Student: The target is a DUF2188 domain-containing protein from Legionella, with this sequence: MRKNKSYHHVLPNSKVGWDIIKDNAIRATRRQIKTQQLATDIARKISKNQGTALMIHGKDGKARVRDHQHERDSQS

The starting minibinder is: SKSEAELLREFLQALRNGRLVQAYMTITFAEAKSLQAHLTLLDAALADPGISDDIKRQVRRARADKLRAMREEAAQ

Predicted structure:
């Protein structure tokens, strides 16, 4: 059985900062977060809450998939 | 710096191919140039028969959000 996987993306904004956008949307979830690290931290929380994968892009716009452990892990 | 005509072609091509992250990056760059460029790209997407109804529904919502924001700014 095949399921569609949704992603959240951390993208550079063309003016300033970093955006978070869901894969199947053309509207941002969050816009113009000050740093990539802050945007990534926020996007991880959103992705865990919504059950999506996370893809982080560099300043050049290229995707750099990093988080294959985005599923909830209850181990301490 | 890309012209509005080049941005339009990239936007429609990305939407036709279902590459919504690429389309988002293109439209936000047009938005940074001007309100007219932003609306031109959204309206062209609605008129393009190669773009799916699901994507057009999102485009209509994005356009409505923009017009609402403009109305709220003008009313202050």

Tutor: All structures and binding effects here are computational predictions, and none comes from an experiment.

Student: How does the binder mutant with Ala5Pro, Ile27Phe and Arg61Glu fare?

Tutor: It ranks lower than the starting design, with no reliable bound arrangement. Ala5 and Ile27 have no steady target contact, while Arg61, in helix 4, rests against the target's Arg27. Glutamate might relieve that meeting of positive charges, but proline can disrupt helix 1, and the swaps cannot be judged separately.

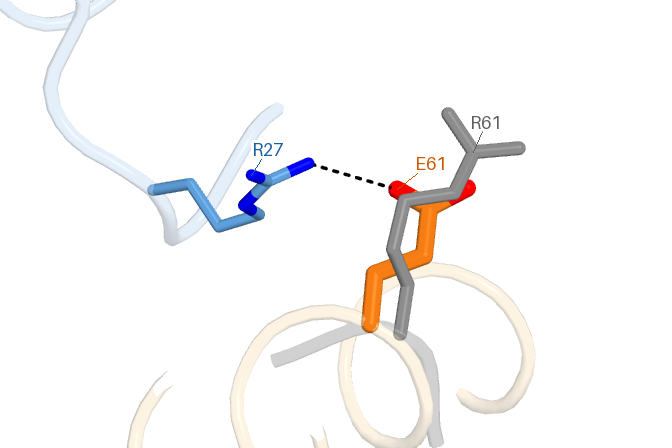
Arg61Glu is shown near the target's Arg27, with the old side chain gray, the new one orange and target residues blue. Each close-up shows one of several predicted models, with close polar atoms joined by dashes; the text follows the consensus of the predictions, so the two can differ.

Student: What about Val21Lys alone?

Tutor: Predicted affinity decreases sharply. Val21, in the binder's helix 2, packs against His9 and Leu11 on a target strand. With lysine, the complex is no longer modelled with confidence. A long, charged side chain probably suits that patch much less than a compact, nonpolar one.

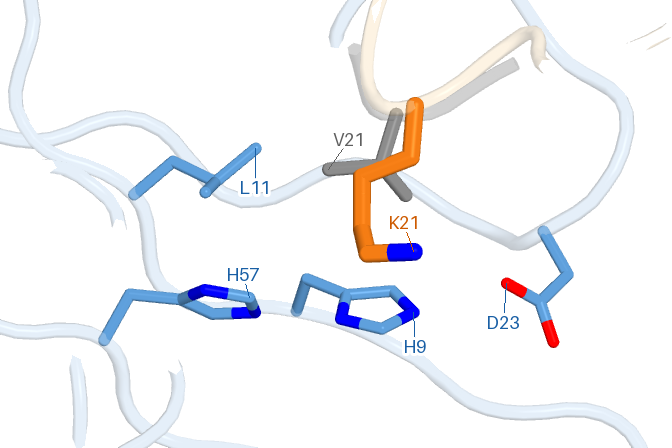
Val21Lys is shown with the target's His9, Leu11, Asp23 and His57.

Student: And Met25Ile with Glu31Lys and Arg57Lys?

Tutor: Computed binding goes down, and the binder's placement becomes uncertain. In the incumbent, still the starting design, Met25 lies against the target's Leu11, Glu31 forms a salt bridge with the target's Arg31, and Arg57 makes no lasting contact. Reversing the bridge's charge is a plausible cause, though altered packing could also contribute.

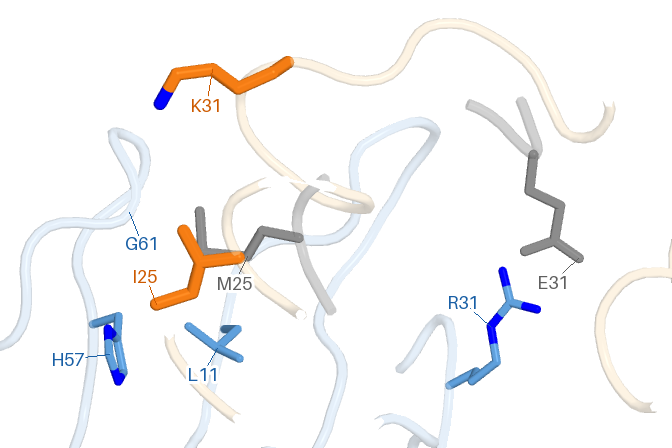
Met25Ile and Glu31Lys appear with the target's Leu11, Arg31, His57 and Gly61.

Student: What does Tyr24Phe do?

Tutor: That mutant ranks far lower and has no dependable pose. Tyr24, in helix 2, packs against the target's Leu11, Asp19, Ile21 and Ala28, and hydrogen-bonds to that aspartate. Phenylalanine keeps the ring but lacks the hydroxyl, which suggests that the hydrogen bond helps fix the binder in place.

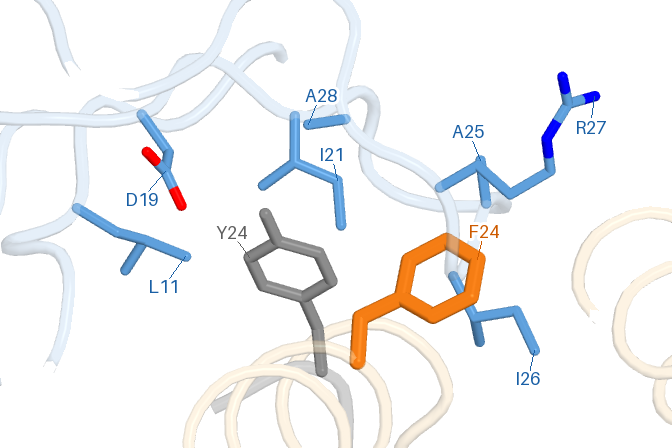
Tyr24Phe, laid onto the earlier design's pose, is shown with target residues including Leu11, Asp19, Ile21 and Ala28.

Student: Suppose Val21His, Phe29Tyr and Arg61Tyr come together.

Tutor: Predicted affinity decreases, with no trustworthy complex to inspect. The swaps alter the binder's contacts with the target's His9 and Leu11, Ser14, and Arg27, respectively. Histidine is larger and more polar than valine, so position 21 is a suspect, but either tyrosine could share the blame.

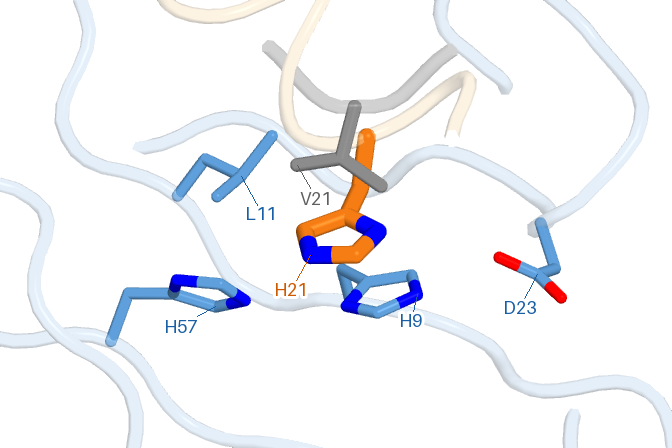
Val21His appears with the target's His9, Leu11, Asp23 and His57.

Student: How about Val21Thr, Glu31Asp and Arg61Leu?

Tutor: This one ranks lower too, and its docking is unresolved. Threonine has valine's shape but brings a hydroxyl toward the target's Leu11. Aspartate keeps its charge with less reach toward the target's Arg31, and leucine removes a positive charge beside the target's Arg27. Either of the first two could explain the drop, but neither is isolated.

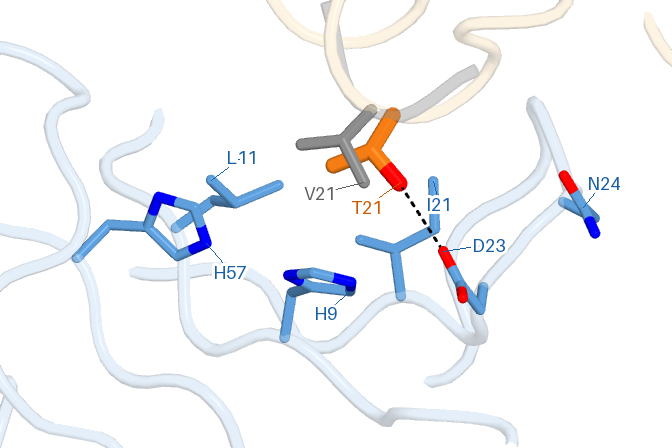
Val21Thr is shown among target residues including His9, Leu11 and Ile21.

Student: What happens with Ala14His, Ile27Met and Phe29Ala?

Tutor: Computed binding goes up greatly, and this mutant becomes the incumbent. The binder's Met27 reaches Ile26 in a target loop, a contact isoleucine did not make steadily. Phe29 packed against the target's Ser14; Ala29 only grazes it, and the binder's Ala32 now settles against that serine. His14, like the alanine before it, has no stable target contact.

Student: Which swap matters most?

Tutor: That cannot be separated here. Flexible methionine may add nonpolar packing, and removing the ring may let helix 2 sit more snugly. All three carry forward.

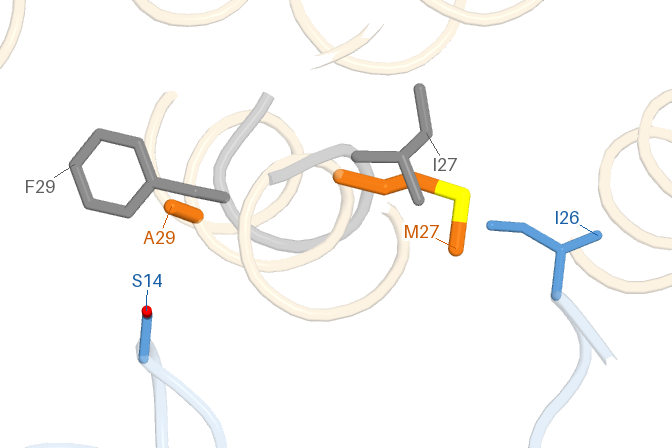
Phe29Ala and Ile27Met are shown with the target's Ser14 and Ile26.

Student: What does Tyr24Met do to this incumbent?

Tutor: Predicted affinity decreases steeply, and no convincing pose remains. The incumbent's Tyr24 keeps its earlier partners and also touches the target's Ile26. Methionine offers neither the flat ring nor the hydroxyl for the target's Asp19, so hydrophobicity alone appears insufficient here.

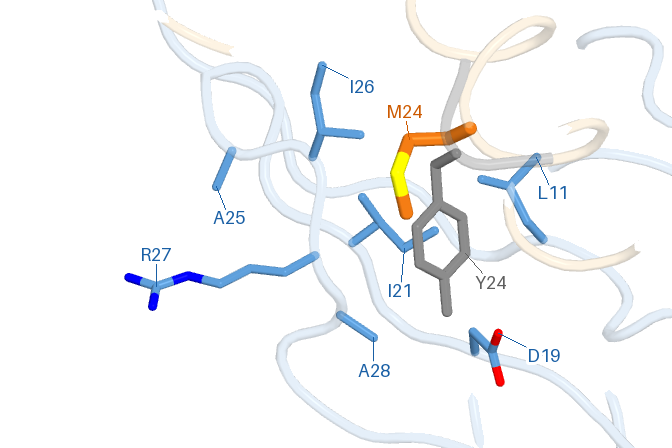
Tyr24Met appears with target residues including Leu11, Asp19, Ile21 and Ile26.

Student: And Val21Thr with Thr28His and Ala29Trp?

Tutor: The mutant ranks much lower, without a well-defined complex. The incumbent's Thr28 brushes the target's Asn13, Ser14, Asp19 and Arg31, and its Ala29 skims that same serine. Larger rings could crowd this area, while threonine again adds polarity by the target's His9 and Leu11. Their separate costs are unknown.

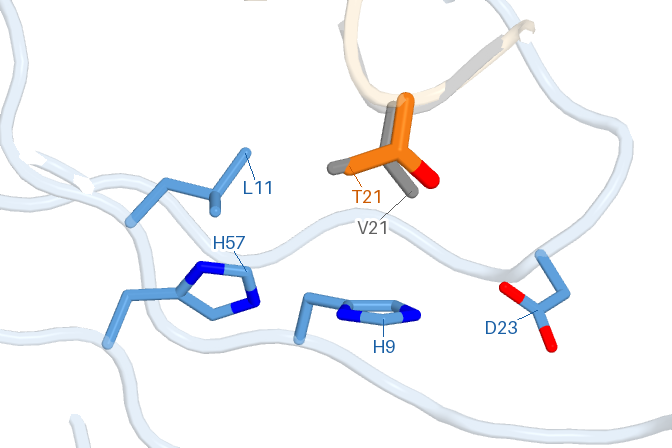
Val21Thr, laid onto the earlier design's pose, is shown with the target's His9, Leu11, Asp23 and His57.

Student: How does Phe11Leu fare?

Tutor: Computed binding goes down. Phe11, in the binder's helix 1, makes only glancing contact with the target's Ile26, and leucine loses even that. So faint a contact hardly explains the result; the ring may also support the binder's own fold.

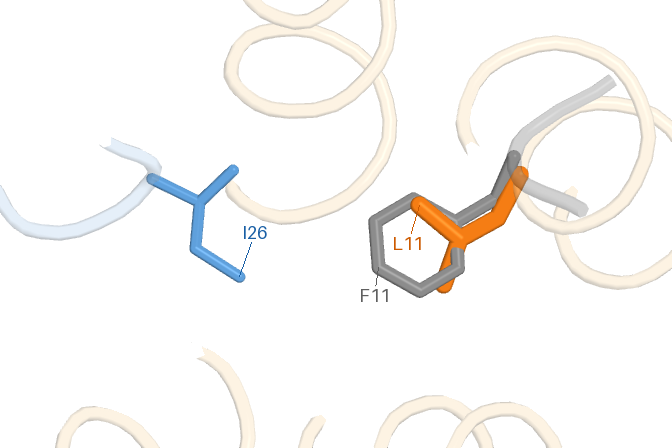
Phe11Leu is shown near the target's Ile26.

Student: What about Lys33Met, Asp43Glu and Lys66Ala?

Tutor: Predicted affinity increases, and all three enter the incumbent. These binder positions, in helices 2, 3 and 4, have no steady target contact before or after, so contacts do not explain the gain. Helix stability or the reduced positive charge might be involved.

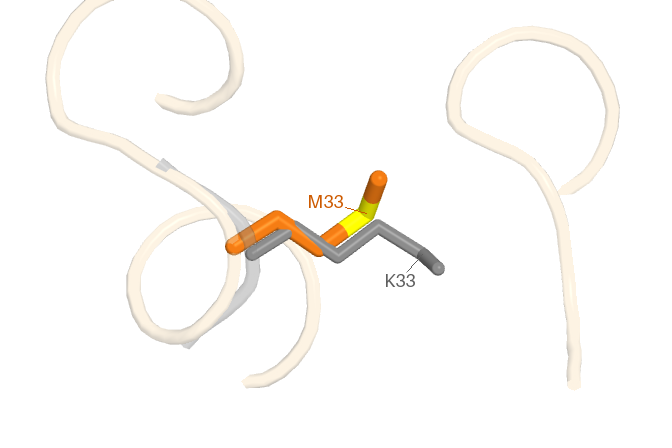
Lys33Met is shown with no target residue close enough to be drawn.

Student: And Gln58Trp?

Tutor: It ranks far below the incumbent. Gln58, in helix 4, hydrogen-bonds to the backbone of the target's Asn24 and Ile26 and packs against its Ala25 and Ile26. Tryptophan keeps only the packing on Ile26, while the binder's Val21 gains contact with the target's Asp23. Glutamine's amide can both donate and accept hydrogen bonds, which probably suits this loop backbone better than bulk does.

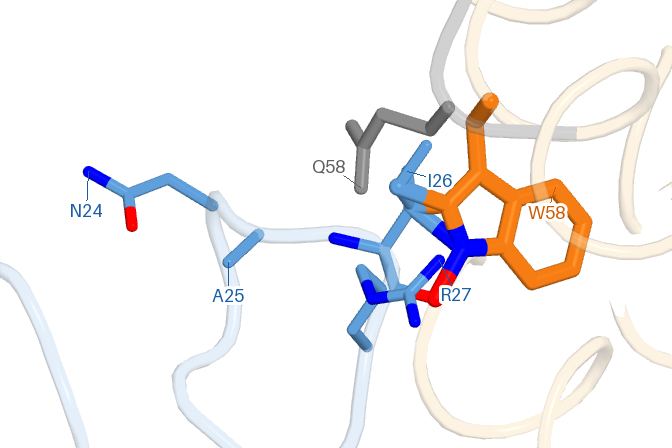
Gln58Trp appears with the target's Asn24, Ala25, Ile26 and Arg27.

Student: What comes of Ala23Phe, Tyr24Ile and Ala29Lys?

Tutor: Computed binding goes down heavily, leaving the pose in doubt. The binder's Ala23 and Ala29 lightly touch the target's Ile26 and Ser14, respectively, and both become much larger. Isoleucine cannot hydrogen-bond through its side chain to the target's Asp19. Given the single swaps at position 24, losing tyrosine may be enough, though crowding could add to it.

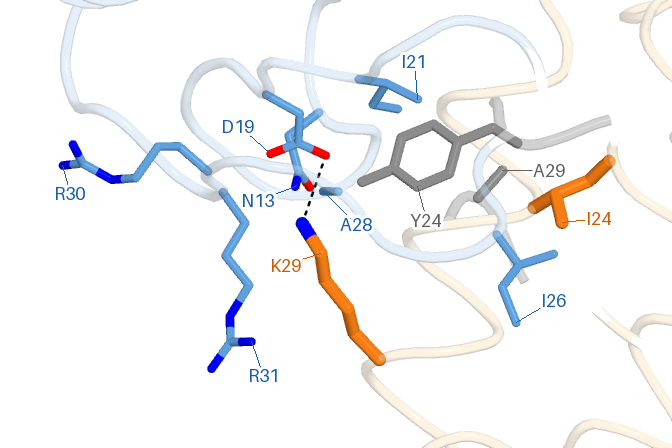
Tyr24Ile and Ala29Lys are shown with target residues including Asn13, Asp19, Ile21 and Ile26.

Student: How about Val21Arg, Met25Trp and Arg61His?

Tutor: There is a large decrease in predicted affinity. The binder's Arg21 still touches the target's His9 and gains a salt bridge to its Asp23. Trp25 retains methionine's contact with the target's Gly61, and His61 still rests on the target's Arg27. However, binder positions 21 and 25 both lose the target's Leu11. The new bridge apparently cannot make up for that nonpolar packing, although no swap is tested alone.

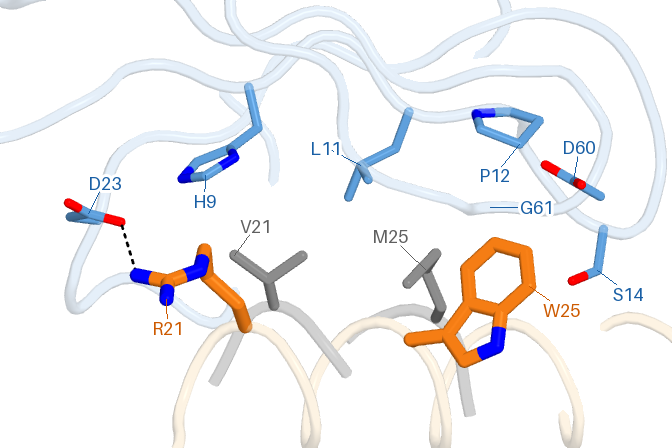
Met25Trp and Val21Arg appear with target residues including His9, Leu11, Asp23 and Gly61.

Student: What does Leu20Met do?

Tutor: This mutant ranks higher and takes over as the incumbent. Leu20, in helix 2, touched the target's Asn24 and Ile26 at the start, but by now packs only against Asn24. Methionine reaches both, while the binder's Gln58 gives up its packing on Ile26 and keeps its hydrogen bonds. The longer, unbranched side chain seems to fit this loop better.

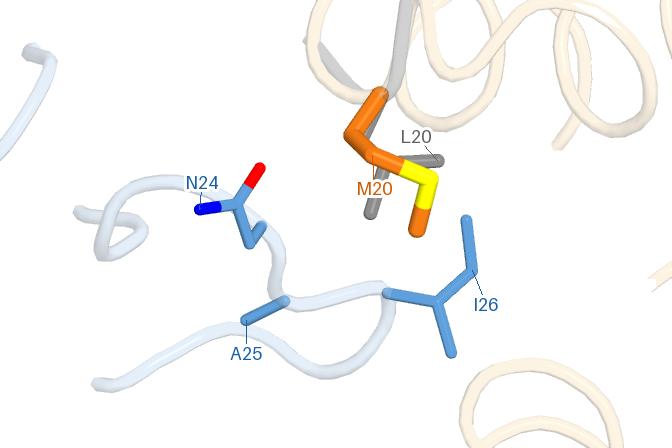
Leu20Met is shown with the target's Asn24, Ala25 and Ile26.

Student: And Phe11Ile with Ala29Leu and Gln58Leu?

Tutor: Computed binding goes down a long way. The binder's Ile11 loses the faint contact with the target's Ile26. Leu29 packs against the target's Ser14, but the binder's Ala32 no longer does. Leu58 merely brushes the target's Asn24 and Ile26, without glutamine's hydrogen bonds to their backbone. That loss echoes the tryptophan mutant, though all three swaps may contribute.

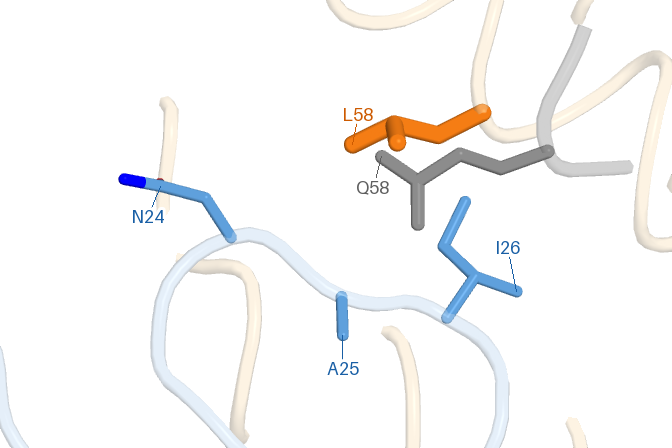
Gln58Leu appears with the target's Asn24, Ala25 and Ile26.

Student: What about Arg61Val?

Tutor: Predicted affinity is essentially unchanged, so the incumbent stays. Valine still packs against the target's Arg27 without the like charge, and the binder's Gln58 regains packing on the target's Ile26. The repulsion may cost little, or its removal may be offset by the shorter side chain. This also cautions against blaming the earlier losses simply on removing Arg61.

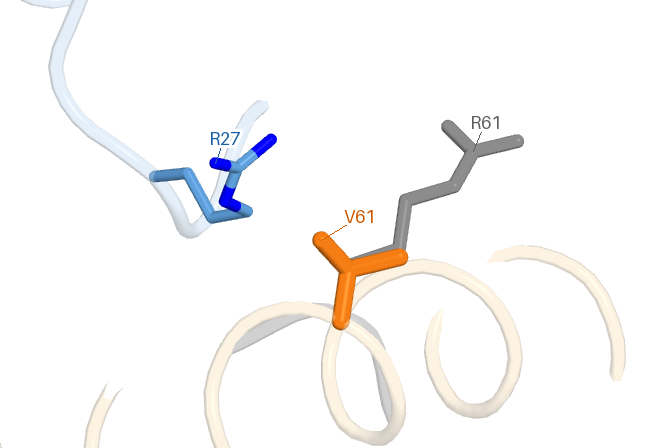
Arg61Val is shown with the target's Arg27.

Student: Which design is best overall?

Tutor: The one carrying Ala14His, Leu20Met, Ile27Met, Phe29Ala, Lys33Met, Asp43Glu and Lys66Ala. It ranks far higher than the start, and its interface is predicted with confidence.

Its sequence is: SKSEAELLREFLQHLRNGRMVQAYMTMTAAEAMSLQAHLTLLEAALADPGISDDIKRQVRRARADALRAMREEAAQ

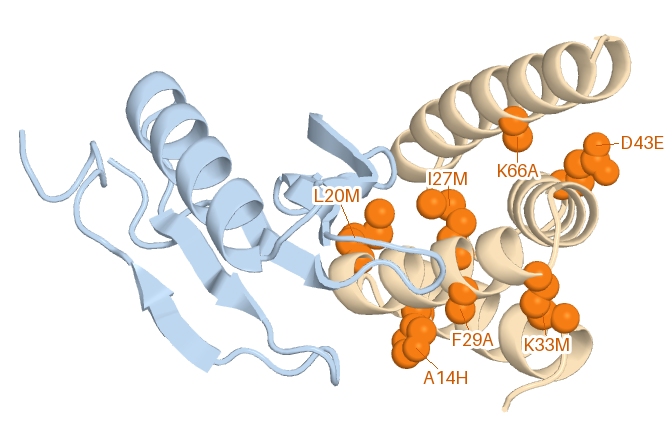
The whole final complex shows the target in pale blue and the binder in pale orange, with side chains that differ from the start as orange spheres.

Student: So what does this target want from a binder?

Tutor: In helix 2, the predictions favor tyrosine at 24, with its ring against the target's Leu11, Ile21, Ile26 and Ala28 and its hydroxyl at the target's Asp19. They favor compact, nonpolar Val21 on the target's His9 and Leu11, with the binder's Met25 also covering that leucine. Flexible methionines at binder positions 20 and 27 pack against the target's Ile26, and small Ala29 accompanies Ala32's contact with the target's Ser14 and Lys15. The evidence for positions 25, 27 and 29 comes only from combined swaps.

In helix 4, they favor Gln58 for hydrogen bonds to the target's loop backbone, while position 61 accepts arginine or valine. The best design also keeps acidic Glu31 and Asp65 opposite the target's Arg31 and Arg27, respectively, though neither bridge is tested alone.

The predictions argue against replacing the binder's Tyr24, Gln58 or Phe11, or putting charged or polar side chains at 21. More tentatively, they discourage bulk at 29 and trading the packing on the target's Leu11 for a new salt bridge.